The target is a response regulator from an Oceanospirillaceae bacterium.

Target sequence: MKRSVLIIDDDQFTVEAAREMLAPYYKLFFAIEAKTGLNIALRHKPDLILLDLKMPKLGGFEFIEAYRKAADDEMPFIVMSAHTSDEMKHRADELGVLYFIEKPLNATFLPLAIEAIFEGLDLQKQQGISSKQ

Starting nanobody, numbered sequentially along the chain: QVQLVESGGGLVQPGGSLRLSCAASGFLSDYPILSWVRQAPGEGFEWVSSITLLGKTFDGDSAKGRFTTSRDDAKNTLYLQMSNLQPEDTGVYYCATHPITNFYFRDDSWGQGTQVTVSS

Computed backbone of the complex, before any changes:
Amino acid sequence: MKRSVLIIDDDQFTVEAAREMLAPYYKLFFAIEAKTGLNIALRHKPDLILLDLKMPKLGGFEFIEAYRKAADDEMPFIVMSAHTSDEMKHRADELGVLYFIEKPLNATFLPLAIEAIFEGLDLQKQQGISSKQ
Amino acid sequence: QVQLVESGGGLVQPGGSLRLSCAASGFLSDYPILSWVRQAPGEGFEWVSSITLLGKTFDGDSAKGRFTTSRDDAKNTLYLQMSNLQPEDTGVYYCATHPITNFYFRDDSWGQGTQVTVSS
């Protein structure tokens, strides 16, 4: 059964590139606006959200905070940005985002990163690690 | 930081085979992605292949159909089995805990490399 990925980015070229890279491997949802993306995430509960940091009205970090207030799950995020800084990487780490991707997306490494996250999540379930907090 | 040491390189004739090993000082299972990367003299790095924690492989164009990446977490070792080697495969081969570009994980480690030379 295919895992699902929601891609949220206001840049249609990035959304189409991600579709091409990921459609062979995953069931995909898409949003070009943060509000639409949040509604899809809460309704469909994708297995992972691929999220642009710089969006109109609601940026990516604010999106993660809004999602976590509205849901009680441990939704995994990968964040994307056209421009990276140490401050952005630090903020992502504080929010529990393990992977930060600098655009443009790479057709080889994007599916690799997503698969690595899914494998890590599967291993955590087998080990029951969340009980150690 | 894990320390990585490659071995198994050498001189082979075209069409030959080699098996490279990458031994680690820490647990390879702490790293979600392990990769082989190579560099020919005077050129940039070329991604060869990657393998995930559960053994799924992703291969570069140069590796498809000829190279097989595997891992043995009990021995804490990453392998690259190379077959049908050609002069274009000549270079220094590195193992790494990270893909080569635009993907950030908290820890990155590279080995010192092992030389592979394919010539008549």
């Amino acid at each position: 059964m295919k895992r699902s990925v929601l891609i949220i980015d206001d840049d249609q070229f990035t959304v189409e590139a991600a579709r091409e890279m990921l459609a062979p491997y995953y069931k995909l949802f898409f949003a070009i606006e943060a509000k639409t993306g949040l509604n899809i995430a809460l309704r469909h509960k994708p297995d992972l959200i691929l999220l642009d940091l710089k969006m109109p009205k609601l940026g990516g970090f604010e999106f993660i905070e809004a999602y976590r207030k509205a849901a009680d799950d441990e939704m995994p995020f990968i964040v994307m940005s056209a421009h990276t800084s140490d401050e952005m990487k630090h903020r992502a780490d504080e929010l529990g985002v393990l992977y930060f991707i600098e655009k443009p997306l790479n057709a080889t490494f994007l599916p690799l990163a997503i698969e690595a996250i899914f494998e890590g999540l599967d291993l955590q379930k087998q080990q029951g690690i969340s009980s150690k907090q | 930081q894990v320390q990585l040491v490659e071995s198994g390189g050498g001189l082979v004739q075209p069409g030959g085979s080699l098996r490279l090993s990458c031994a680690a000082s820490g647990f390879l299972s702490d790293y979600p992605i392990l990769s082989w990367v190579r560099q020919a003299p005077g050129e940039g790095f070329e991604w060869v292949s990657s393998i995930t924690l559960l053994g799924k492989t992703f291969d570069g164009d140069s590796a498809k159909g000829r190279f097989t990446t595997s891992r043995d977490d009990a021995k804490n070792t990453l392998y690259l089995q190379m077959s049908n080697l050609q002069p274009e495969d000549t270079g220094v081969y590195y193992c790494a805990t990270h893909p080569i570009t635009n993907f950030y994980f908290r820890d990155d480690s590279w080995g010192q490399g092992t030389q592979v030379t394919v010539s008549s």

Every structure and binding outcome here comes from computer prediction, not from measurement.

The first round made two binder mutations, P32L in CDR1 and L54R in CDR2. P32 had grazed the target's A116, while L54 lay against target residues E119 and L123 and hydrogen-bonded to E119 through its backbone. As far as predicted binding went, the pair was about neutral, and it was not kept. L32 reached the target's A116 and I117, and R54 formed a salt bridge with its D122. Lost contacts with target residues L123, L112 and E115 may have offset those gains.

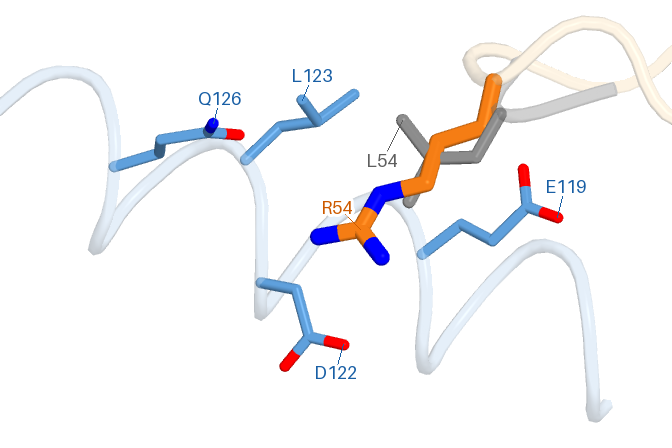
L54R beside target residues E119, D122 and L123, with the old side chain gray, the new one orange and the target's residues blue. Only one of the repeated predictions is pictured each time, with dashes for its possible hydrogen bonds; a bond that most other predictions lack is treated as absent in the text.

Round two tried L53F, G55A and F58M in CDR2. The backbone of L53 had bonded to the target's E119, G55 had no steady partner, and F58 covered the target's P111, L112 and E115. The computed binding call was a large loss. The model could no longer place the binder reliably. Removing the ring at 58 or crowding the loop could each have been responsible.

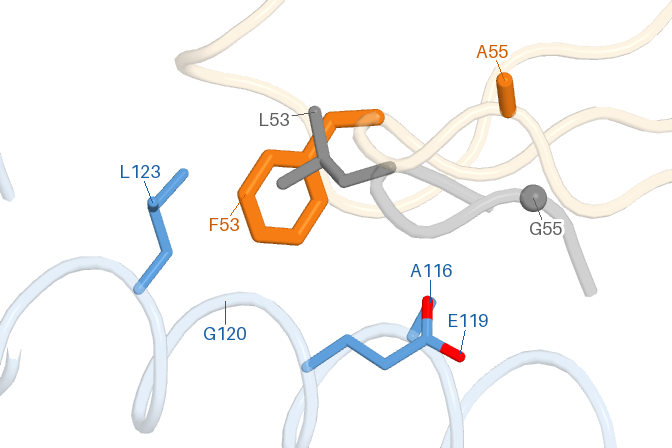
L53F and G55A near target residues A116, E119 and L123.

Next came L53R, along with N102R and Y104G in CDR3. Besides the binder's L53 bond to the target's E119, this involved N102, which brushed the target's E102, and Y104, which hydrogen-bonded to it. In this model, the trio appeared to leave the binder better at binding, and it became the best design so far. The pose shifted. R53 kept the backbone bond and reached the target's L123, while R102 made a salt bridge with the target's D93 and a backbone-to-backbone bond with its F100. Glycine at 104 may have allowed the loop to rearrange, though no mutation could be credited alone.

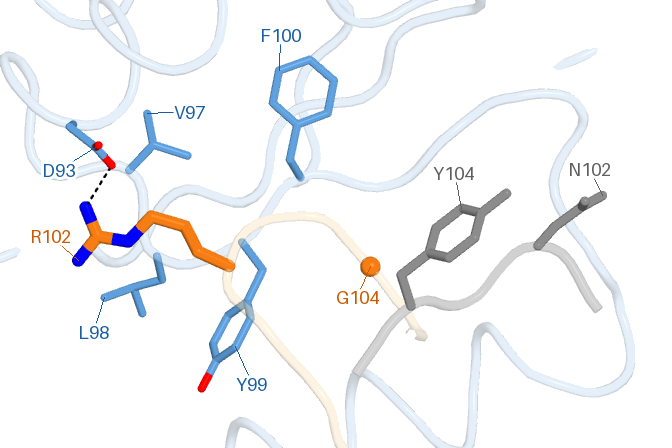
N102R and Y104G near target residues D93 and F100, with the old binder laid onto the new pose.

Round four added T52I, R53F and T101V to that design. T52 had rested on the target's E115 and hydrogen-bonded to its E119, R53 touched its E119 and L123, and T101 skimmed its Y99. For predicted binding, the set was strongly detrimental. No dependable pose emerged. Isoleucine lacks threonine's hydroxyl, so a lost hydrogen bond was one plausible cause.

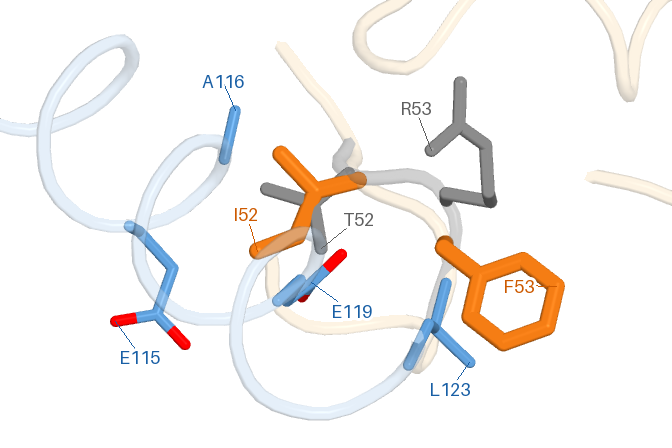
R53F and T52I near target residues E115, E119 and L123, laid onto the earlier pose.

Round five made only F105V, shrinking a CDR3 residue that leaned on the target's F109. The predicted call was essentially no change, and F105 stayed. Valine still reached F109, suggesting that a smaller hydrophobic side chain could do the same job.

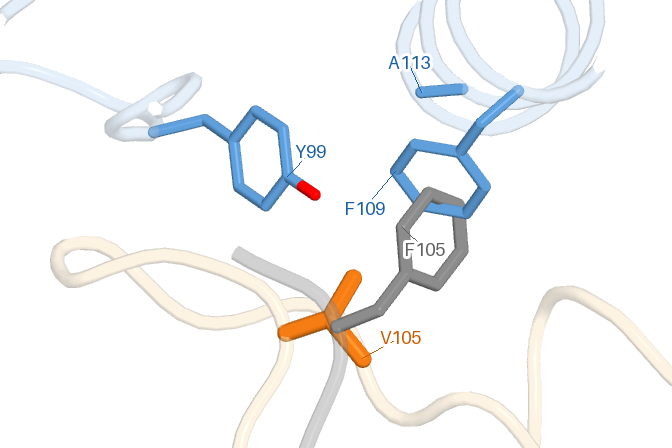
F105V near target residues Y99, F109 and A113.

Round six combined L54F, H98F and I100Y. L54 had held the target's E119, H98 in CDR3 lacked a steady contact, and I100 sat against the target's Y99 and A113. The modelled binder came out much worse at binding. Its placement became uncertain, perhaps because the aromatic replacements were too bulky to fit together.

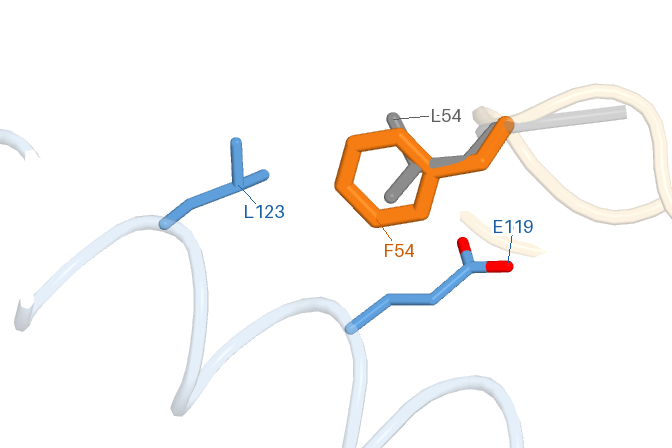
L54F near target residues E119 and L123, laid onto the earlier pose.

In round seven, F58N and R102W replaced the ring spanning the target's Y25, P111, L112 and E115 and the arginine paired with its D93. As far as computed binding went, this was very harmful. There was no reliable complex to inspect, but asparagine offers little hydrophobic surface, and tryptophan cannot form a salt bridge.

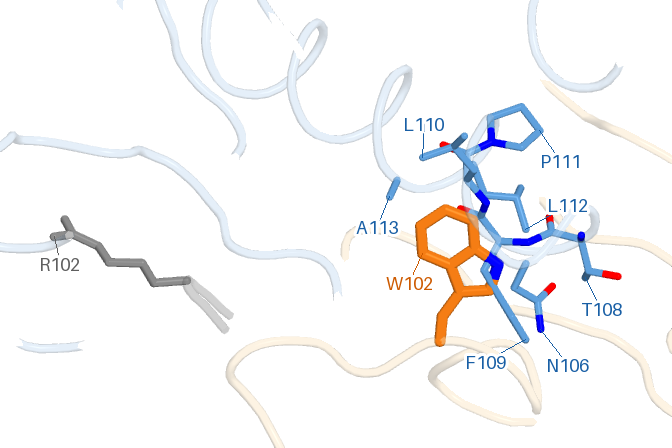
R102W with target residues N106, F109 and L112, laid onto the earlier pose.

Round eight tried L54Y, H98L and I100L, again changing L54 beside the target's E119, the unengaged H98, and I100 against the target's Y99 and A113. The binding prediction was a steep loss. The model found no convincing pose. As in round six, position 54 had become aromatic and H98 had been replaced, so the cause could not be isolated.

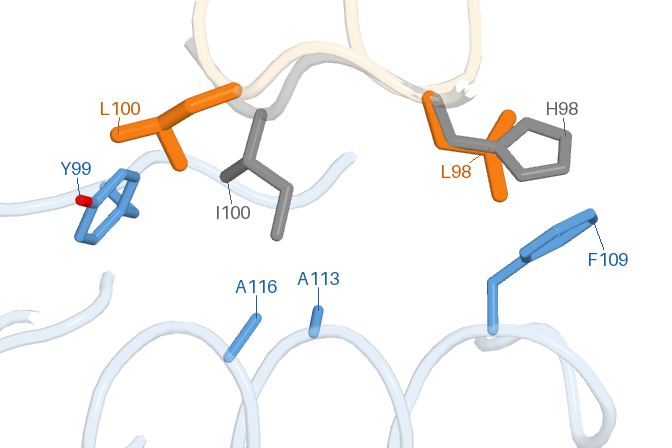
I100L and H98L near target residues Y99, F109 and A113, laid onto the earlier pose.

T52N and R102E followed, altering the threonine bonded to the target's E119 and the arginine bridged to its D93. In the model, they left the binder far worse at binding. No pose was trustworthy. Glutamate would have faced a like charge at D93, and asparagine may not have matched threonine's geometry.

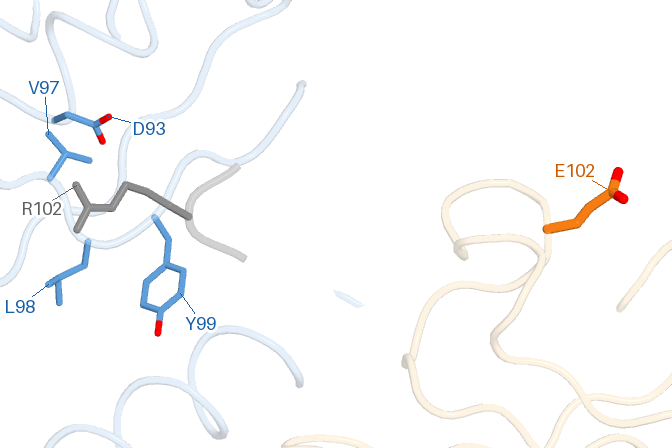
R102E near target residues D93 and V97, laid onto the earlier pose.

Round ten made H98L, F103Q and G104L in CDR3. H98 had no steady partner, F103 lay against the target's K89 and F100, and G104 just reached that F100. For predicted binding, the combination was detrimental. L98 gained the target's F109, and L104 met its A92, D93 and F100. However, Q103 made only a glancing contact and the binder's R102 lost its salt bridge, which probably outweighed the new packing.

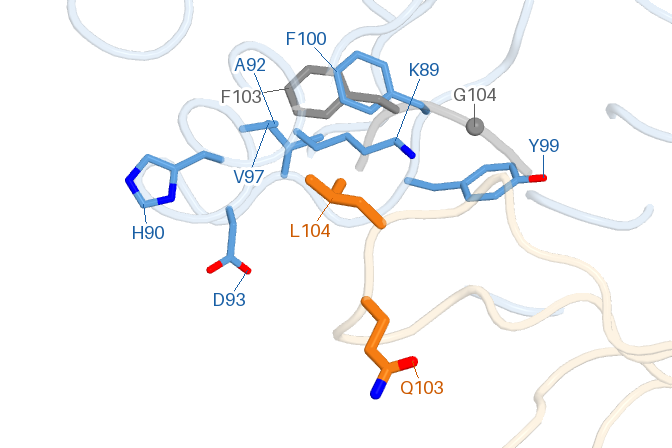
G104L and F103Q near target residues K89, D93 and F100, with the old binder laid onto the new pose.

Round eleven tested F103S alone, removing the ring that met the target's K89 and F100. The computed call was a large loss. The binder no longer docked convincingly. Together with the glutamine variant, this suggested that the pose relied on a large hydrophobic side chain at 103.

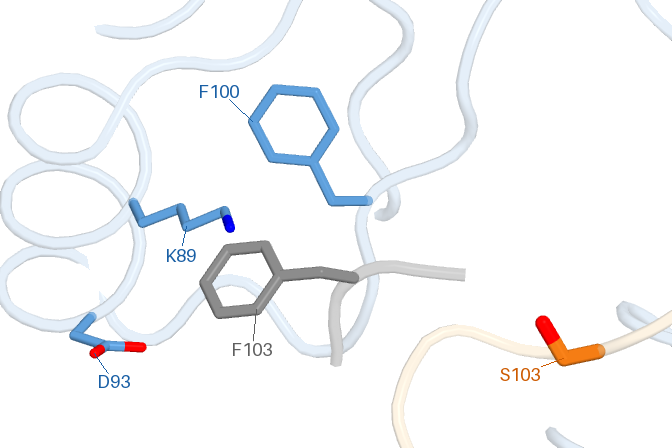
F103S near target residues K89, D93 and F100, laid onto the earlier pose.

Round twelve introduced S50D in CDR2, where serine touched the target's L112. In this model, the binder appeared much worse at binding. Its pose was unresolved, plausibly because burying a charge against leucine is costly.

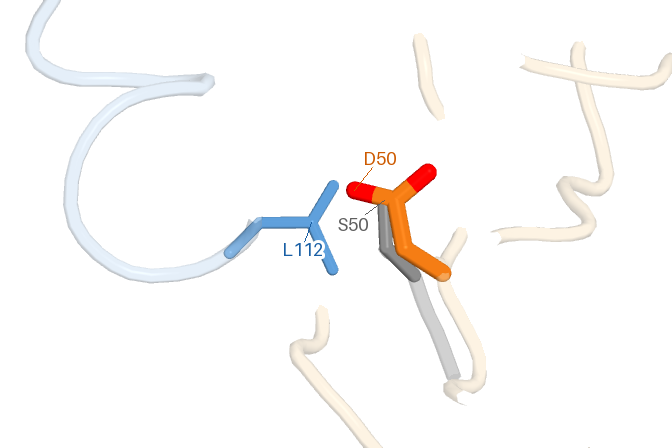
S50D beside the target's L112.

Round thirteen made G104M, at the glycine that only brushed the target's F100. As far as predicted binding went, it was beneficial, giving a new best design so far. Methionine settled against the target's Y99, I101, A113 and I117. Its long, flexible side chain seemed to suit this hydrophobic patch, whereas the leucine in round ten had landed elsewhere.

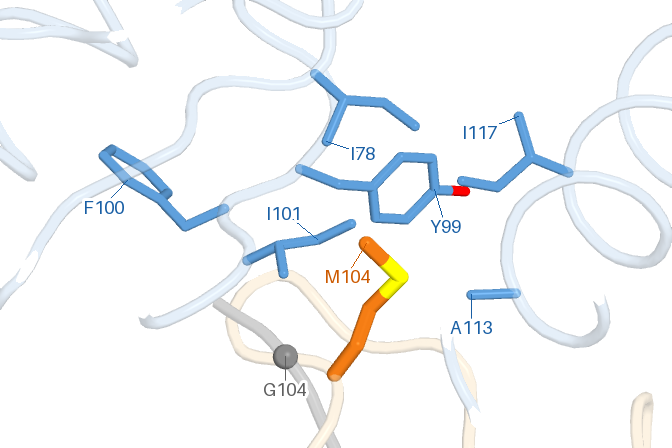
G104M among target residues Y99, I101, A113 and I117.

With M104 in place, round fourteen tried R53T, F58R and R102G. R53 had bonded to the target's E119, F58 covered the patch around its L112, and R102 engaged its D93, V97 and F100. The predicted result was a heavy loss. No credible pose remained. Every replacement of F58 had now fared badly, although always in company with other mutations.

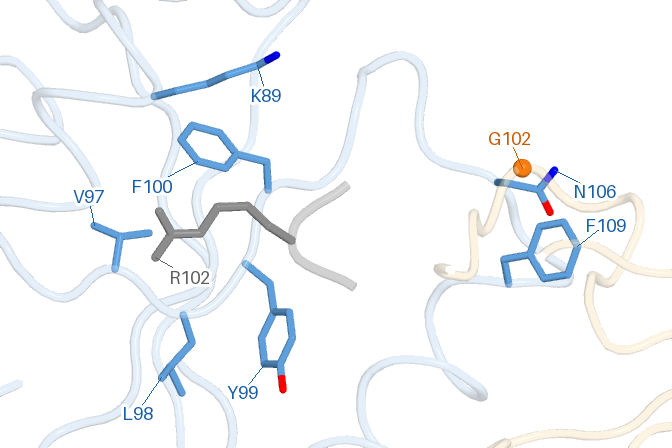
R102G near target residues V97, Y99 and F100, laid onto the earlier pose.

Round fifteen combined I100V, M104K and D108T in CDR3. I100 had touched the target's Y99, A113 and A116, M104 filled the neighboring hydrophobic patch, and D108 had no steady contact. The modelled binder was worse at binding. V100 stayed engaged and T108 stayed clear, but K104 lost methionine's contacts. A charge poorly suited to that greasy surface was the likeliest explanation.

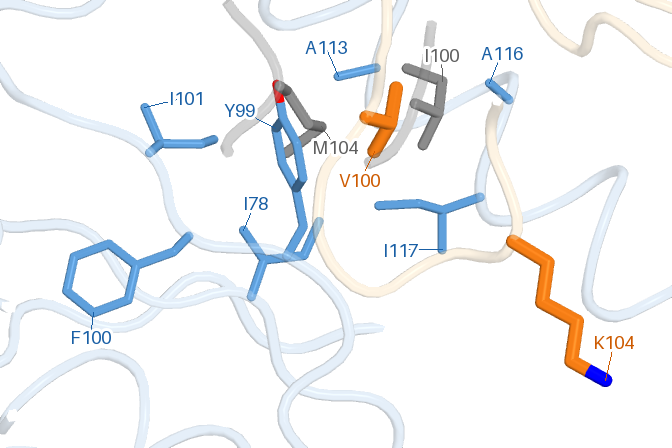
I100V and M104K near target residues Y99, I101, A113 and I117.

Round sixteen paired S50G with I100L. S50 had rested on the target's L112, and I100 on its Y99, A113 and A116. For computed binding, the pair was beneficial, and it became the best design so far. The pose shifted again: L100 lay against the target's Y99, A116 and I117, and the binder's framework residue W47 gained the target's N106 and F109. G50 only skimmed L112, and the binder's R102 gave up its salt bridge and hydrogen bonds. Removing the serine side chain may have let W47 approach, but neither mutation was tested alone. I100L had also been in round eight's losing set, a reminder that a combination says little about each member.

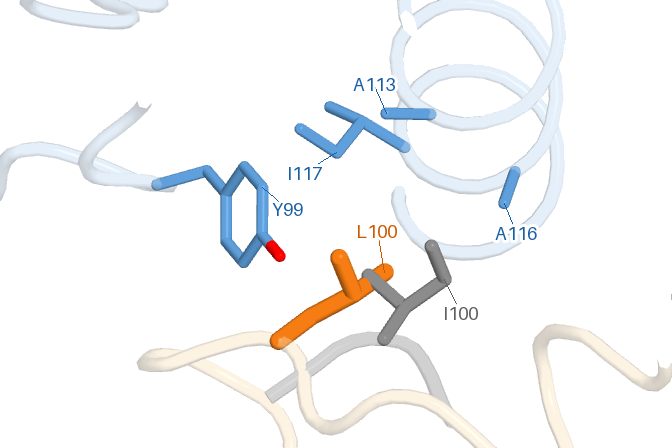
I100L among target residues Y99, A113, A116 and I117.

Round seventeen made G50P, at the glycine grazing the target's L112. The predicted call was a large loss. Proline made fuller contact with L112, but the binder's W47 lost the target's N106, T108 and F109. The rigid ring probably disturbed the backbone or pushed that surface away.

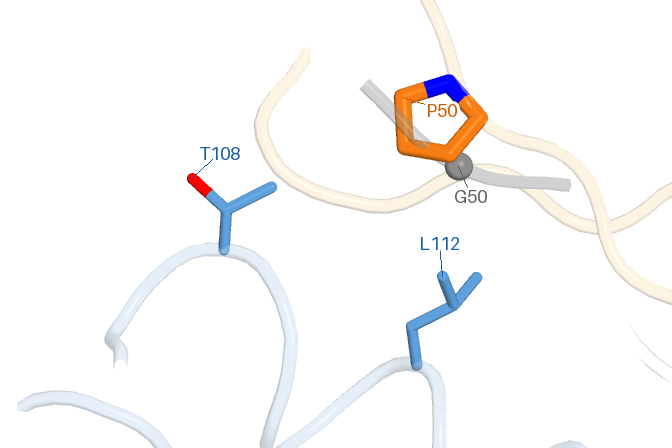
G50P near target residues T108 and L112.

The best design overall came from round sixteen. It carried S50G, L53R, I100L, N102R and Y104M, had a confidently modelled interface, and was predicted to bind far better than the start.

Final sequence: QVQLVESGGGLVQPGGSLRLSCAASGFLSDYPILSWVRQAPGEGFEWVSGITRLGKTFDGDSAKGRFTTSRDDAKNTLYLQMSNLQPEDTGVYYCATHPLTRFMFRDDSWGQGTQVTVSS

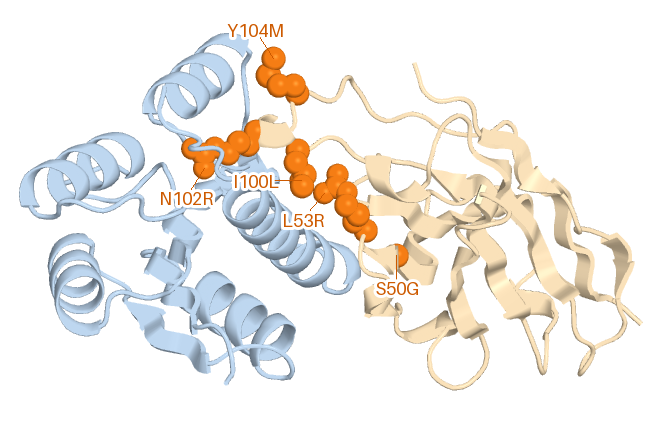
The final complex, with the target pale blue, the binder pale orange and side chains that differ from the start as orange spheres.

The predictions favor a binder that covers the target's helical face from T108 to E119 with hydrophobic side chains. The binder's I33 lay across target residues F109, L112, A113 and A116, W47 met N106, T108 and F109, and F58 covered Y25, P111, L112 and E115. A branched aliphatic residue at binder position 100 suited the target's Y99, A116 and I117, while H98 added contact with its F109. On the polar side, the target's E119 took hydrogen bonds from the binder's T52 and the backbone at 53 and 54, and its T108 bonded to the backbone of the binder's G60.

The predictions also favor a tiny, uncharged residue at binder position 50, with aspartate and proline both to be avoided. Phenylalanine at 103 and methionine at 104 each mattered when tested alone, although neither was among the main contacts after the last pose shift. On the weaker evidence of combined mutations, it looks best to keep T52, F58 and R102, and to avoid aromatic rings at 53 and 54 and lysine at 104.